Side-chain changes in a minibinder for a Nonomuraea protein

The target was a septum formation-related domain-containing protein from Nonomuraea, possibly a single domain of it: MPRTTPRGLIAACLALVLSACGSSTPEPFTETLPPGAEQRHATQLRPGDCLVSIPDDLIATLVPCGNPHAAEFAMIYVVPEGAWPGSAQAVRLAKSFCAPRMRVKPSRRNEVAVSALPPLEGDWPRHRTAYCLAAARHGQLVGRVLD

The starting design was a 93-residue minibinder: NKIEEEMEELKEEIKKVILELLKKYKLDEESDPEKDHFKEIEKDLVKFNDLEDLVFYFLYLGTLVKNEKIKEEFEKYFEEYEKKYEELEEKSQ

Folding the sequences together gives this model.
Amino acid sequence: MPRTTPRGLIAACLALVLSACGSSTPEPFTETLPPGAEQRHATQLRPGDCLVSIPDDLIATLVPCGNPHAAEFAMIYVVPEGAWPGSAQAVRLAKSFCAPRMRVKPSRRNEVAVSALPPLEGDWPRHRTAYCLAAARHGQLVGRVLD
Amino acid sequence: NKIEEEMEELKEEIKKVILELLKKYKLDEESDPEKDHFKEIEKDLVKFNDLEDLVFYFLYLGTLVKNEKIKEEFEKYFEEYEKKYEELEEKSQ
Repeated sequence: MPRTTPRGLIAACLALVLSACGSSTPEPFTETLPPGAEQRHATQLRPGDCLVSIPDDLIATLVPCGNPHAAEFAMIYVVPEGAWPGSAQAVRLAKSFCAPRMRVKPSRRNEVAVSALPPLEGDWPRHRTAYCLAAARHGQLVGRVLD
Repeated sequence: NKIEEEMEELKEEIKKVILELLKKYKLDEESDPEKDHFKEIEKDLVKFNDLEDLVFYFLYLGTLVKNEKIKEEFEKYFEEYEKKYEELEEKSQ
């Protein structure tokens, strides 16, 4: 891993454009991946997989559950056929299906809320699946929270 | 805590309404392919912890029914209880 990102003045001729697509203003040098992290499409999630963060798309970053994580994957809900319901509605339907079926360890119930990754509008109606998560209410989780 | 008590009372009201609607529309008839829904819904109702999830459960129930008149009734209850839920949430802030 390089110690510094390459700095280029490739767009030096763009006086009004403040964007340097190869901008050299990256985040501080703390950008190491968590040990054991791997990326997986939501369709490949298995119950008990621990997500380091809740993604905006369907690409999850998994970590060992002993590491801090934002959520644990529980199960899927397939949104009914029909017009695109919108991301918010898809999440609400998934939560209502999953909440009574999600087996949160009794000692961990105050730490988690039911959440879900909705299907993407661009994939609708080809892919209608929502992915229910046991998400941290505050901060992060450590250890499994589902039975 | 008065608001927490009102939320618990609303949860119990919603559960009763759902069970009455299921019986009213005969979703638990033995020969009906929807028979198993009633038993699963009874199991679901005892496991809800969050009032909001239970309110949105009306929408989920609507997805199980093909009759448009019945589906519209579930949606009407959803709208009524969503409003009550939002009023309680405002009081809790």

The site centered on a helical stretch of the target, where Leu93, Phe97, Ala99 and Pro100 offered nonpolar surface among Ser96 and the positively charged Arg92, Lys95 and Arg101. Target Tyr77, Pro80, Arg109 and Arg137 lay around it. The binder met this surface with its second and third helices and the loop between them.

Every effect reported here rests on a computed assessment of a predicted structure, and nothing was measured. Each mutant was made from, and compared with, the best design up to that point, called the baseline.

Lys47 to Gly, in the binder's second helix, was predicted to be advantageous. The lysine had rested against target Pro100 but also brought its positive charge near target Arg103. Glycine only grazed target Ala99 and Pro100, and binder Asp53 lost a backbone hydrogen bond to target Ser96. Relief from charge repulsion probably outweighed those losses. This mutant became the baseline.

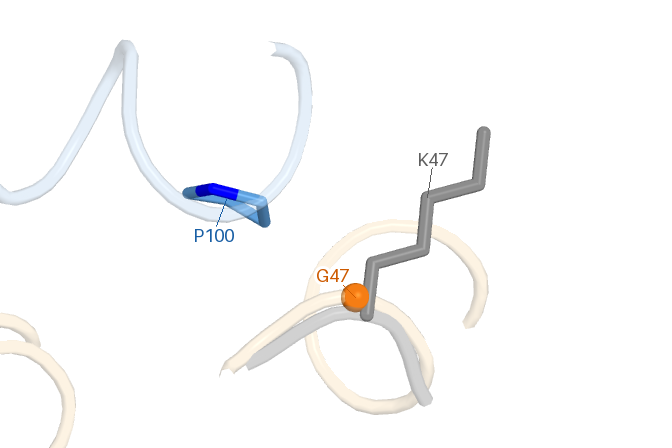
Lys47 to Gly near target Pro100, with the old binder laid onto the new pose, the old side chain gray, the new residue orange and the target blue. The close-ups each come from a single predicted structure, whose polar contacts are dashed; a bond that most other predictions lack is treated as absent in the text.

Asn49 to Leu, in the binder's loop, was predicted to boost binding. Asparagine had hardly reached target Arg109, whereas leucine lay against it, and binder Phe48 gained contact with target Ser96. Arginine has a hydrocarbon stem beneath its charged tip, which may have suited leucine. The substitution was carried forward.

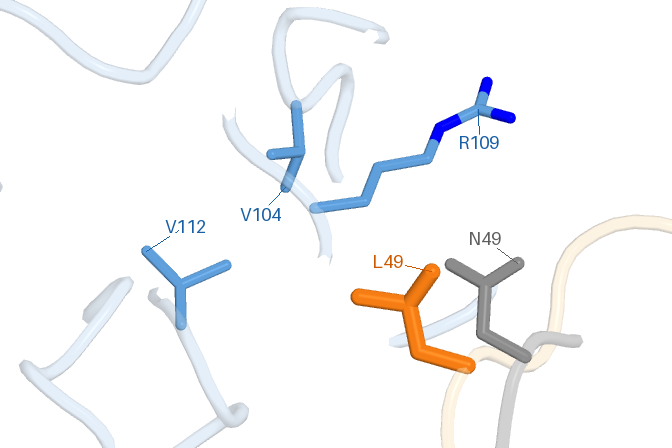
Asn49 to Leu with target Val104, Arg109 and Val112.

Phe56 to Tyr, in the third helix, was predicted to be tolerated, with no real change. Both rings leaned on target Arg92 and Lys95, so the added hydroxyl apparently contributed little. The baseline kept phenylalanine.

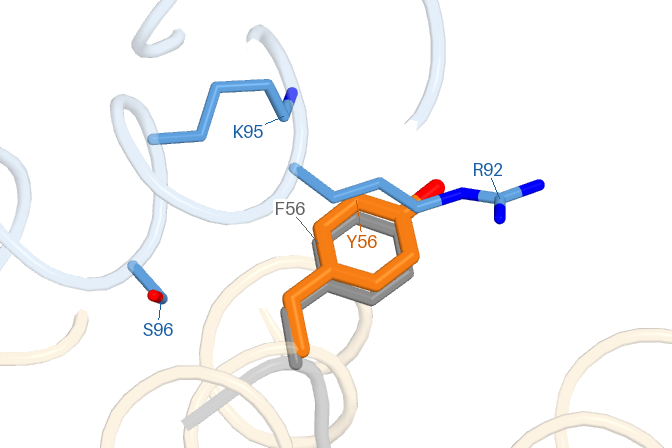
Phe56 to Tyr with target Arg92, Lys95 and Ser96.

Phe56 to Met with Tyr60 to Phe, both in the third helix, came out far behind in the prediction. Methionine kept target Arg92 but lost Lys95, while Phe60 still met target Tyr77 and Phe97. Binder Phe48 also lost its contact with target Ser96, and Asp53 its packing against target Lys95. The cost could not be assigned to either substitution.

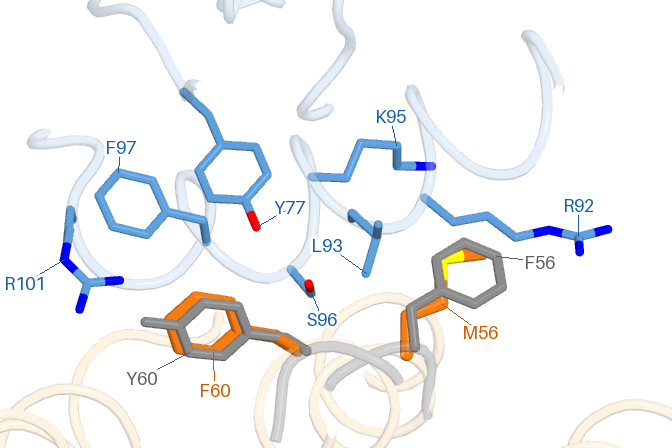
Phe56 to Met and Tyr60 to Phe with target residues including Tyr77, Arg92, Lys95 and Phe97.

Asp50 to His, in the loop, together with Tyr60 to Phe made a mutant much less likely to bind, by the model. Asp50 had formed a salt bridge with target Arg137, and Tyr60 had sat against target Tyr77 and Phe97, but the mutant could not be placed reliably. Losing the acid or the hydroxyl could have been responsible.

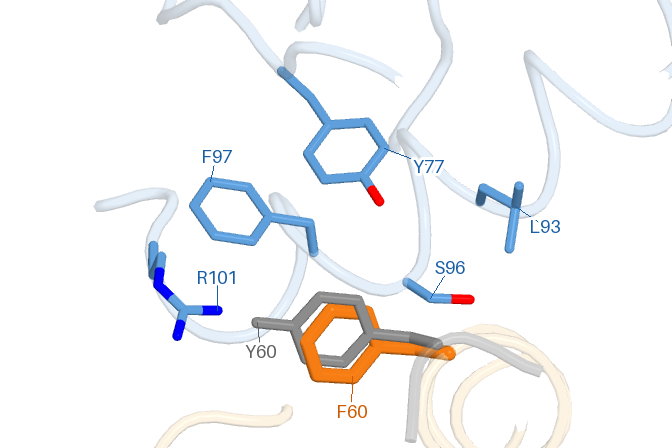
Tyr60 to Phe with target residues including Tyr77 and Phe97.

With Leu59 to Phe, in the third helix, predicted affinity decreased sharply. Leucine had lain against target Arg92, and the ring went to target Gln89 and Leu93 instead. Binder Tyr60 gained target Ser96, but Phe48, Phe56 and Thr63 lost contacts with target Ser96, Lys95 and Pro80, respectively. The ring seemed to shift how the binder sat.

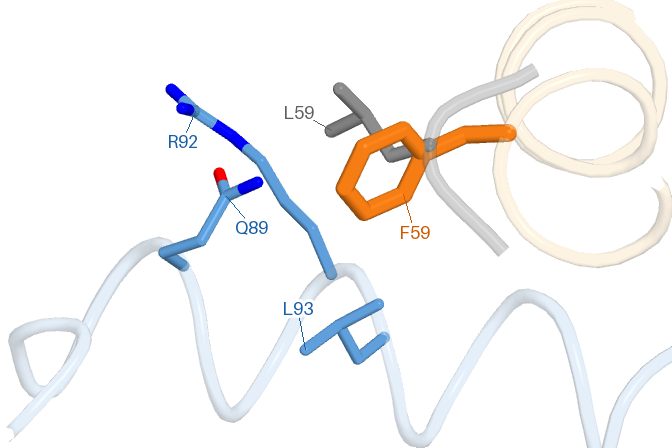
Leu59 to Phe with target Gln89, Arg92 and Leu93.

Glu52 to Asp with Phe56 to Gly, both in the third helix, came out about level in the prediction. Glu52 had only brushed target Lys95, whereas aspartate formed salt bridges with it and target Arg92, plus a backbone hydrogen bond to Arg92. Position 56 lost its ring contacts with both but joined binder Asp53 and Tyr57 in making backbone hydrogen bonds to target Ser96. Binder Phe78 replaced Leu59 against target Arg92. These gains may have offset the missing ring, and the baseline stayed unchanged.

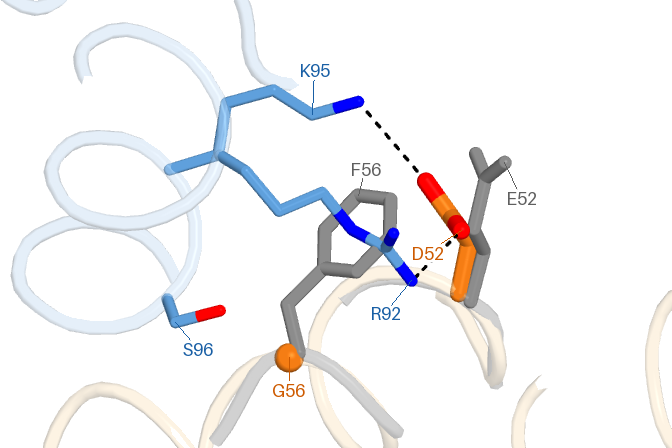
Glu52 to Asp and Phe56 to Gly with target Arg92, Lys95 and Ser96.

Glu40 to Asn, in the second helix, combined with Asp50 to Asn was predicted to be severely damaging. Glu40 had been in marginal contact with target Arg101, and Asp50 had paired with target Arg137. No dependable pose emerged for the mutant. Removing two acids facing a positive surface was a plausible cause, though their shares were unknown.

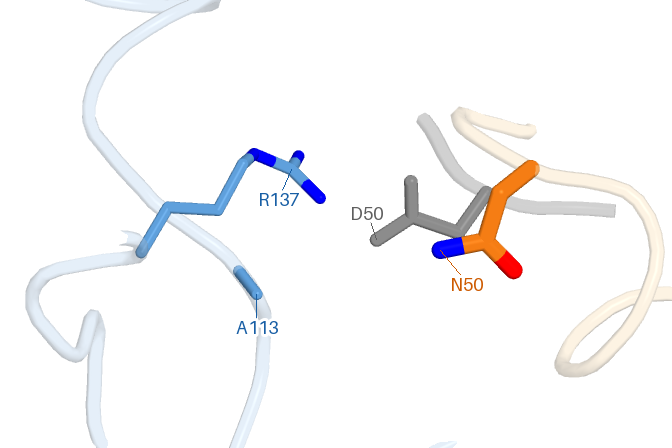
Asp50 to Asn, laid onto the earlier design's pose, with target Ala113 and Arg137.

Leu49 to Lys with Asp53 to Ala, in the third helix, was predicted to diminish binding greatly. Lysine put a positive charge beside target Arg109, where leucine had nestled. Alanine gave up the aspartate's salt bridge to target Lys95 and its close fit against Lys95 and Ala99. Binder Asp50 also lost its bridge to target Arg137. Repulsion and lost contact could both have contributed.

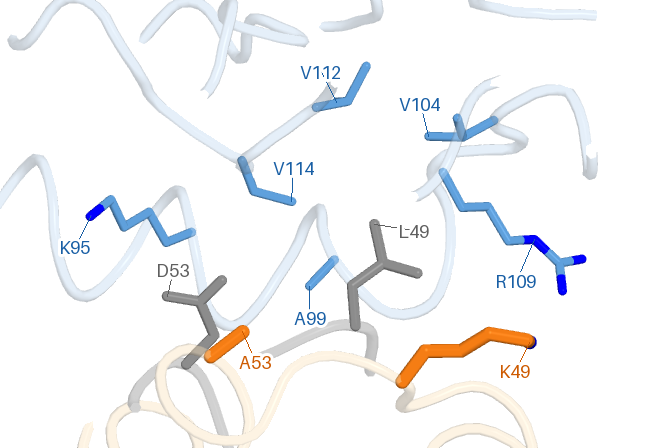
Leu49 to Lys and Asp53 to Ala with target residues including Lys95, Ala99 and Arg109.

Thr63 to Ile, in the third helix, fell far behind in the prediction. Isoleucine kept the contact with target Pro80 and added Leu93, while binder Phe56 and Tyr57 gained backbone hydrogen bonds to target Ser96. However, binder Phe48, Phe56 and Leu59 lost their packing against target Ser96, Lys95 and Arg92, respectively. The extra bulk may have disturbed the fit further along the interface.

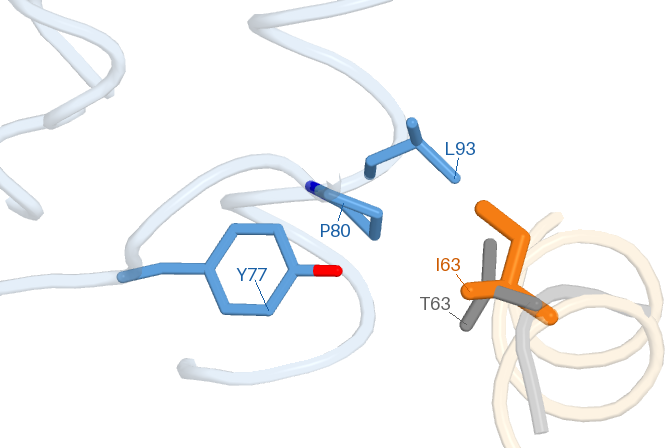
Thr63 to Ile with target Tyr77, Pro80 and Leu93.

For Leu49 to Glu with Asp53 to Asn, predicted affinity increased. Glutamate replaced nonpolar contact with a salt bridge to target Arg109. Asparagine gave up the bridge to target Lys95 but still fitted against Lys95 and Ala99, and binder Phe56 lost touch with Lys95. The new charge pair was an appealing explanation, although neither substitution was tested alone. Both entered the baseline.

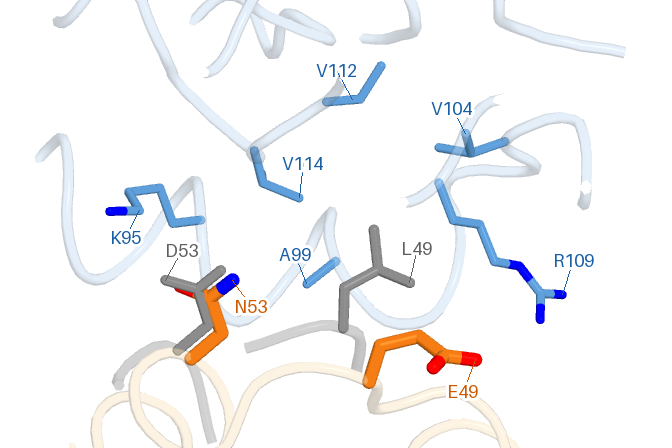
Leu49 to Glu and Asp53 to Asn with target residues including Lys95, Ala99 and Arg109.

His37 to Phe, in the second helix, with Phe56 to Tyr left predicted binding essentially unchanged. Neither side chain at position 37 made lasting contact with the target, and Tyr56 leaned on target Arg92 as phenylalanine had. Neither substitution was kept.

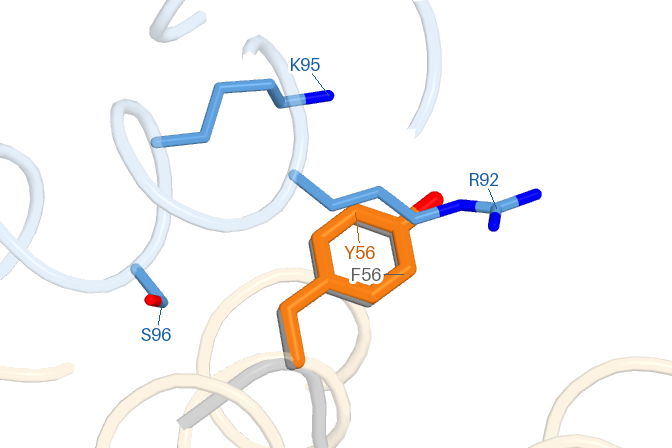
Phe56 to Tyr with target Arg92, Lys95 and Ser96.

Tyr57 to Thr, in the third helix, made the binder far less likely to bind, by the model. Tyrosine had covered target Ser96, and with threonine the complex had no reliable arrangement. A short, branched side chain probably could not replace the ring's broad surface, and threonine is also a poorer helix former.

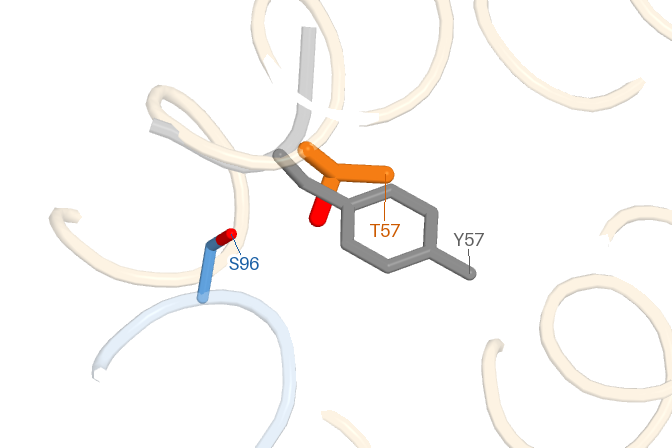
Tyr57 to Thr, laid onto the earlier design's pose, with target Ser96.

Leu59 to Tyr was predicted to be highly damaging. Leucine had rested on target Arg92, while the mutant's placement was too uncertain to interpret. Together with the phenylalanine result, this suggested that an aromatic ring fitted poorly here.

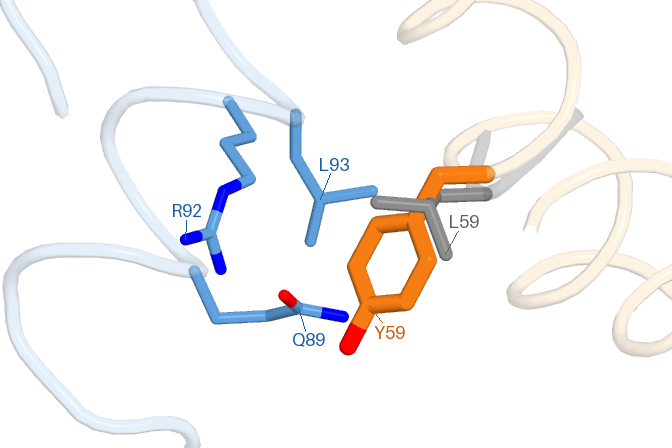
Leu59 to Tyr, laid onto the earlier design's pose, with target Gln89, Arg92 and Leu93.

Tyr60 to Val brought a large decrease in predicted affinity. Valine kept target Phe97 and picked up Leu93 and Ser96, but did not reach Tyr77. Binder Asn53 and Thr63 gained hydrogen bonds to target Ser96 and Tyr77, respectively, yet Phe48 came away from target Ser96 and Ala99, and Asn53 from target Lys95. Tyrosine's length may have helped hold the binder in register.

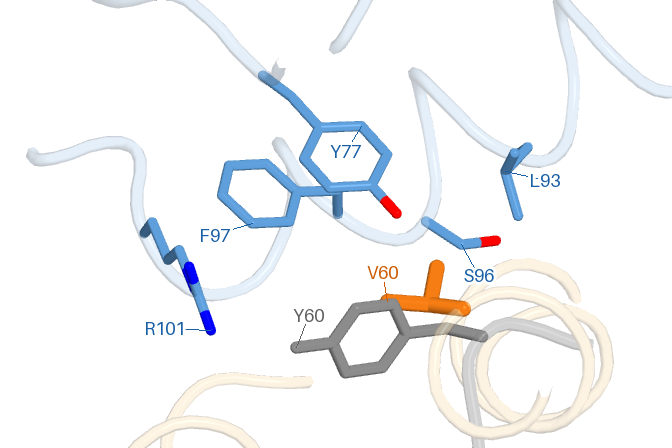
Tyr60 to Val with target residues including Tyr77, Leu93, Ser96 and Phe97.

Phe48 to Glu, in the loop, was predicted to diminish binding drastically. The ring had spread over target Ser96, Ala99 and Pro100, and the mutant found no trustworthy pose. Although the wider site was positive, this patch was uncharged, and burying a carboxylate there would probably be costly.

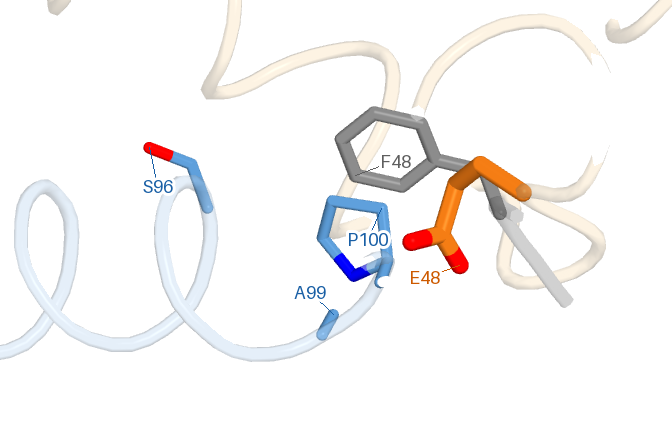
Phe48 to Glu, laid onto the earlier design's pose, with target Ser96, Ala99 and Pro100.

Leu59 to Ser also came out far behind in the prediction. Serine lost target Arg92 and only skimmed Leu93. Binder Glu49 settled against target Arg109, but Phe48 lost target Ser96 and Asn53 lost target Lys95. With both larger and smaller replacements faring badly, the position appeared to need leucine's intermediate size and nonpolar shape.

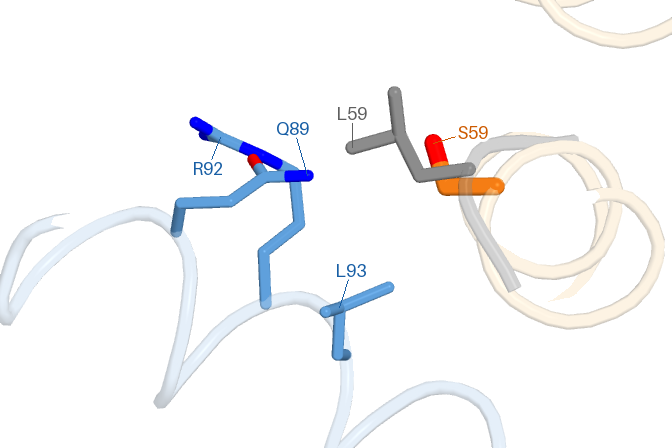
Leu59 to Ser with target Gln89, Arg92 and Leu93.

Phe56 to Ile with Tyr57 to Ser was predicted to be very damaging. The two rings had contacted target Arg92 and Ser96, respectively, and without them the binder could not be positioned with confidence. The earlier threonine mutant hinted that losing Tyr57 might suffice, but the effect of isoleucine remained unknown.

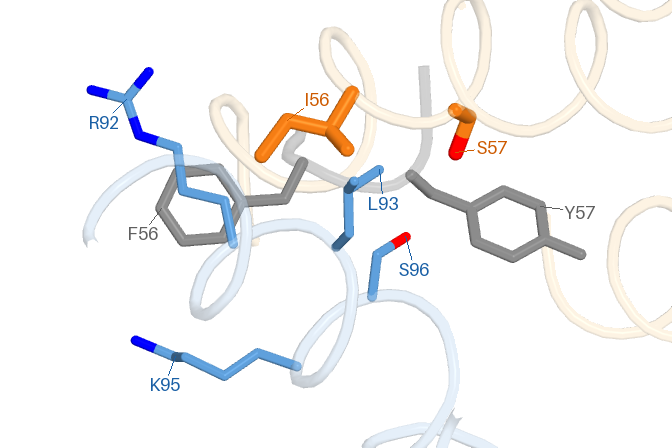
Phe56 to Ile and Tyr57 to Ser, laid onto the earlier design's pose, with target Arg92, Leu93, Lys95 and Ser96.

Asn53 to Leu left the binder less likely to bind, by the model, though the drop was not drastic. Leucine kept target Lys95 and Ala99 and added Val114, and binder Tyr60 gained a hydrogen bond to target Arg101. In exchange, binder Phe48 and Tyr57 both lost target Ser96, and the bridge from Glu49 to target Arg109 broke. The larger side chain seemed to gain contact at its neighbors' expense.

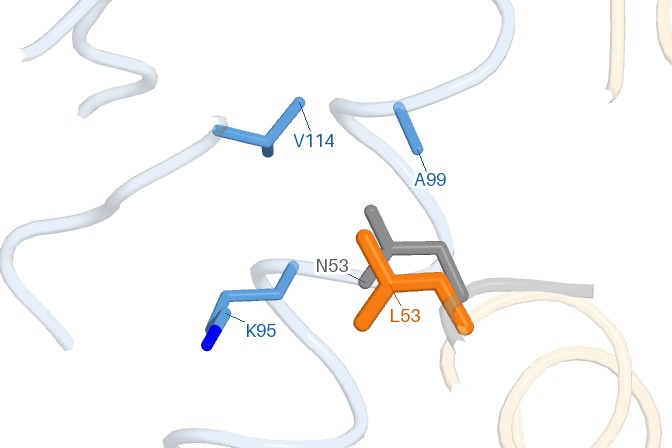
Asn53 to Leu with target Lys95, Ala99 and Val114.

The best design overall carried Lys47 to Gly, Asn49 to Glu (by way of leucine) and Asp53 to Asn. It came out far ahead of the start in the prediction, with a confidently modelled interface: NKIEEEMEELKEEIKKVILELLKKYKLDEESDPEKDHFKEIEKDLVGFEDLENLVFYFLYLGTLVKNEKIKEEFEKYFEEYEKKYEELEEKSQ

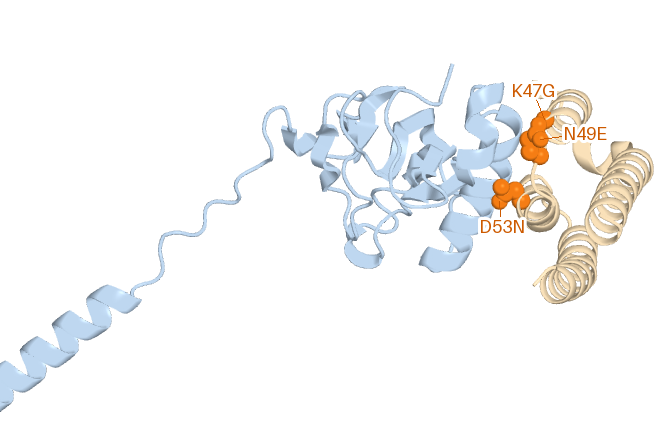
The final complex, with the target pale blue, the binder pale orange and the side chains that differ from the start as orange spheres.

The predictions favored an aromatic core on the binder: Phe48 over target Ser96, Ala99 and Pro100, Tyr57 on target Ser96, and Tyr60 against target Tyr77 and Phe97. Beside it they favored leucine at 59 against target Arg92, threonine at 63 against target Pro80 and Leu93, and a compact polar residue at 53. Position 56 was more forgiving, accepting tyrosine, or glycine when accompanied by Asp52.

Around that core, acids suited the target's positive charges. In the final model, binder Asp44 paired with target Arg101, Glu49 with target Arg109 and Glu52 with target Lys95. Asp50 looked worth keeping, although it was only changed in pairs and its salt bridge was not among the final contacts. The predictions argued against lysines near the target's arginines, an acid at 48, small residues at 57, 59 or 60, and extra bulk at 53, 59 or 63, where new local contacts came with losses elsewhere.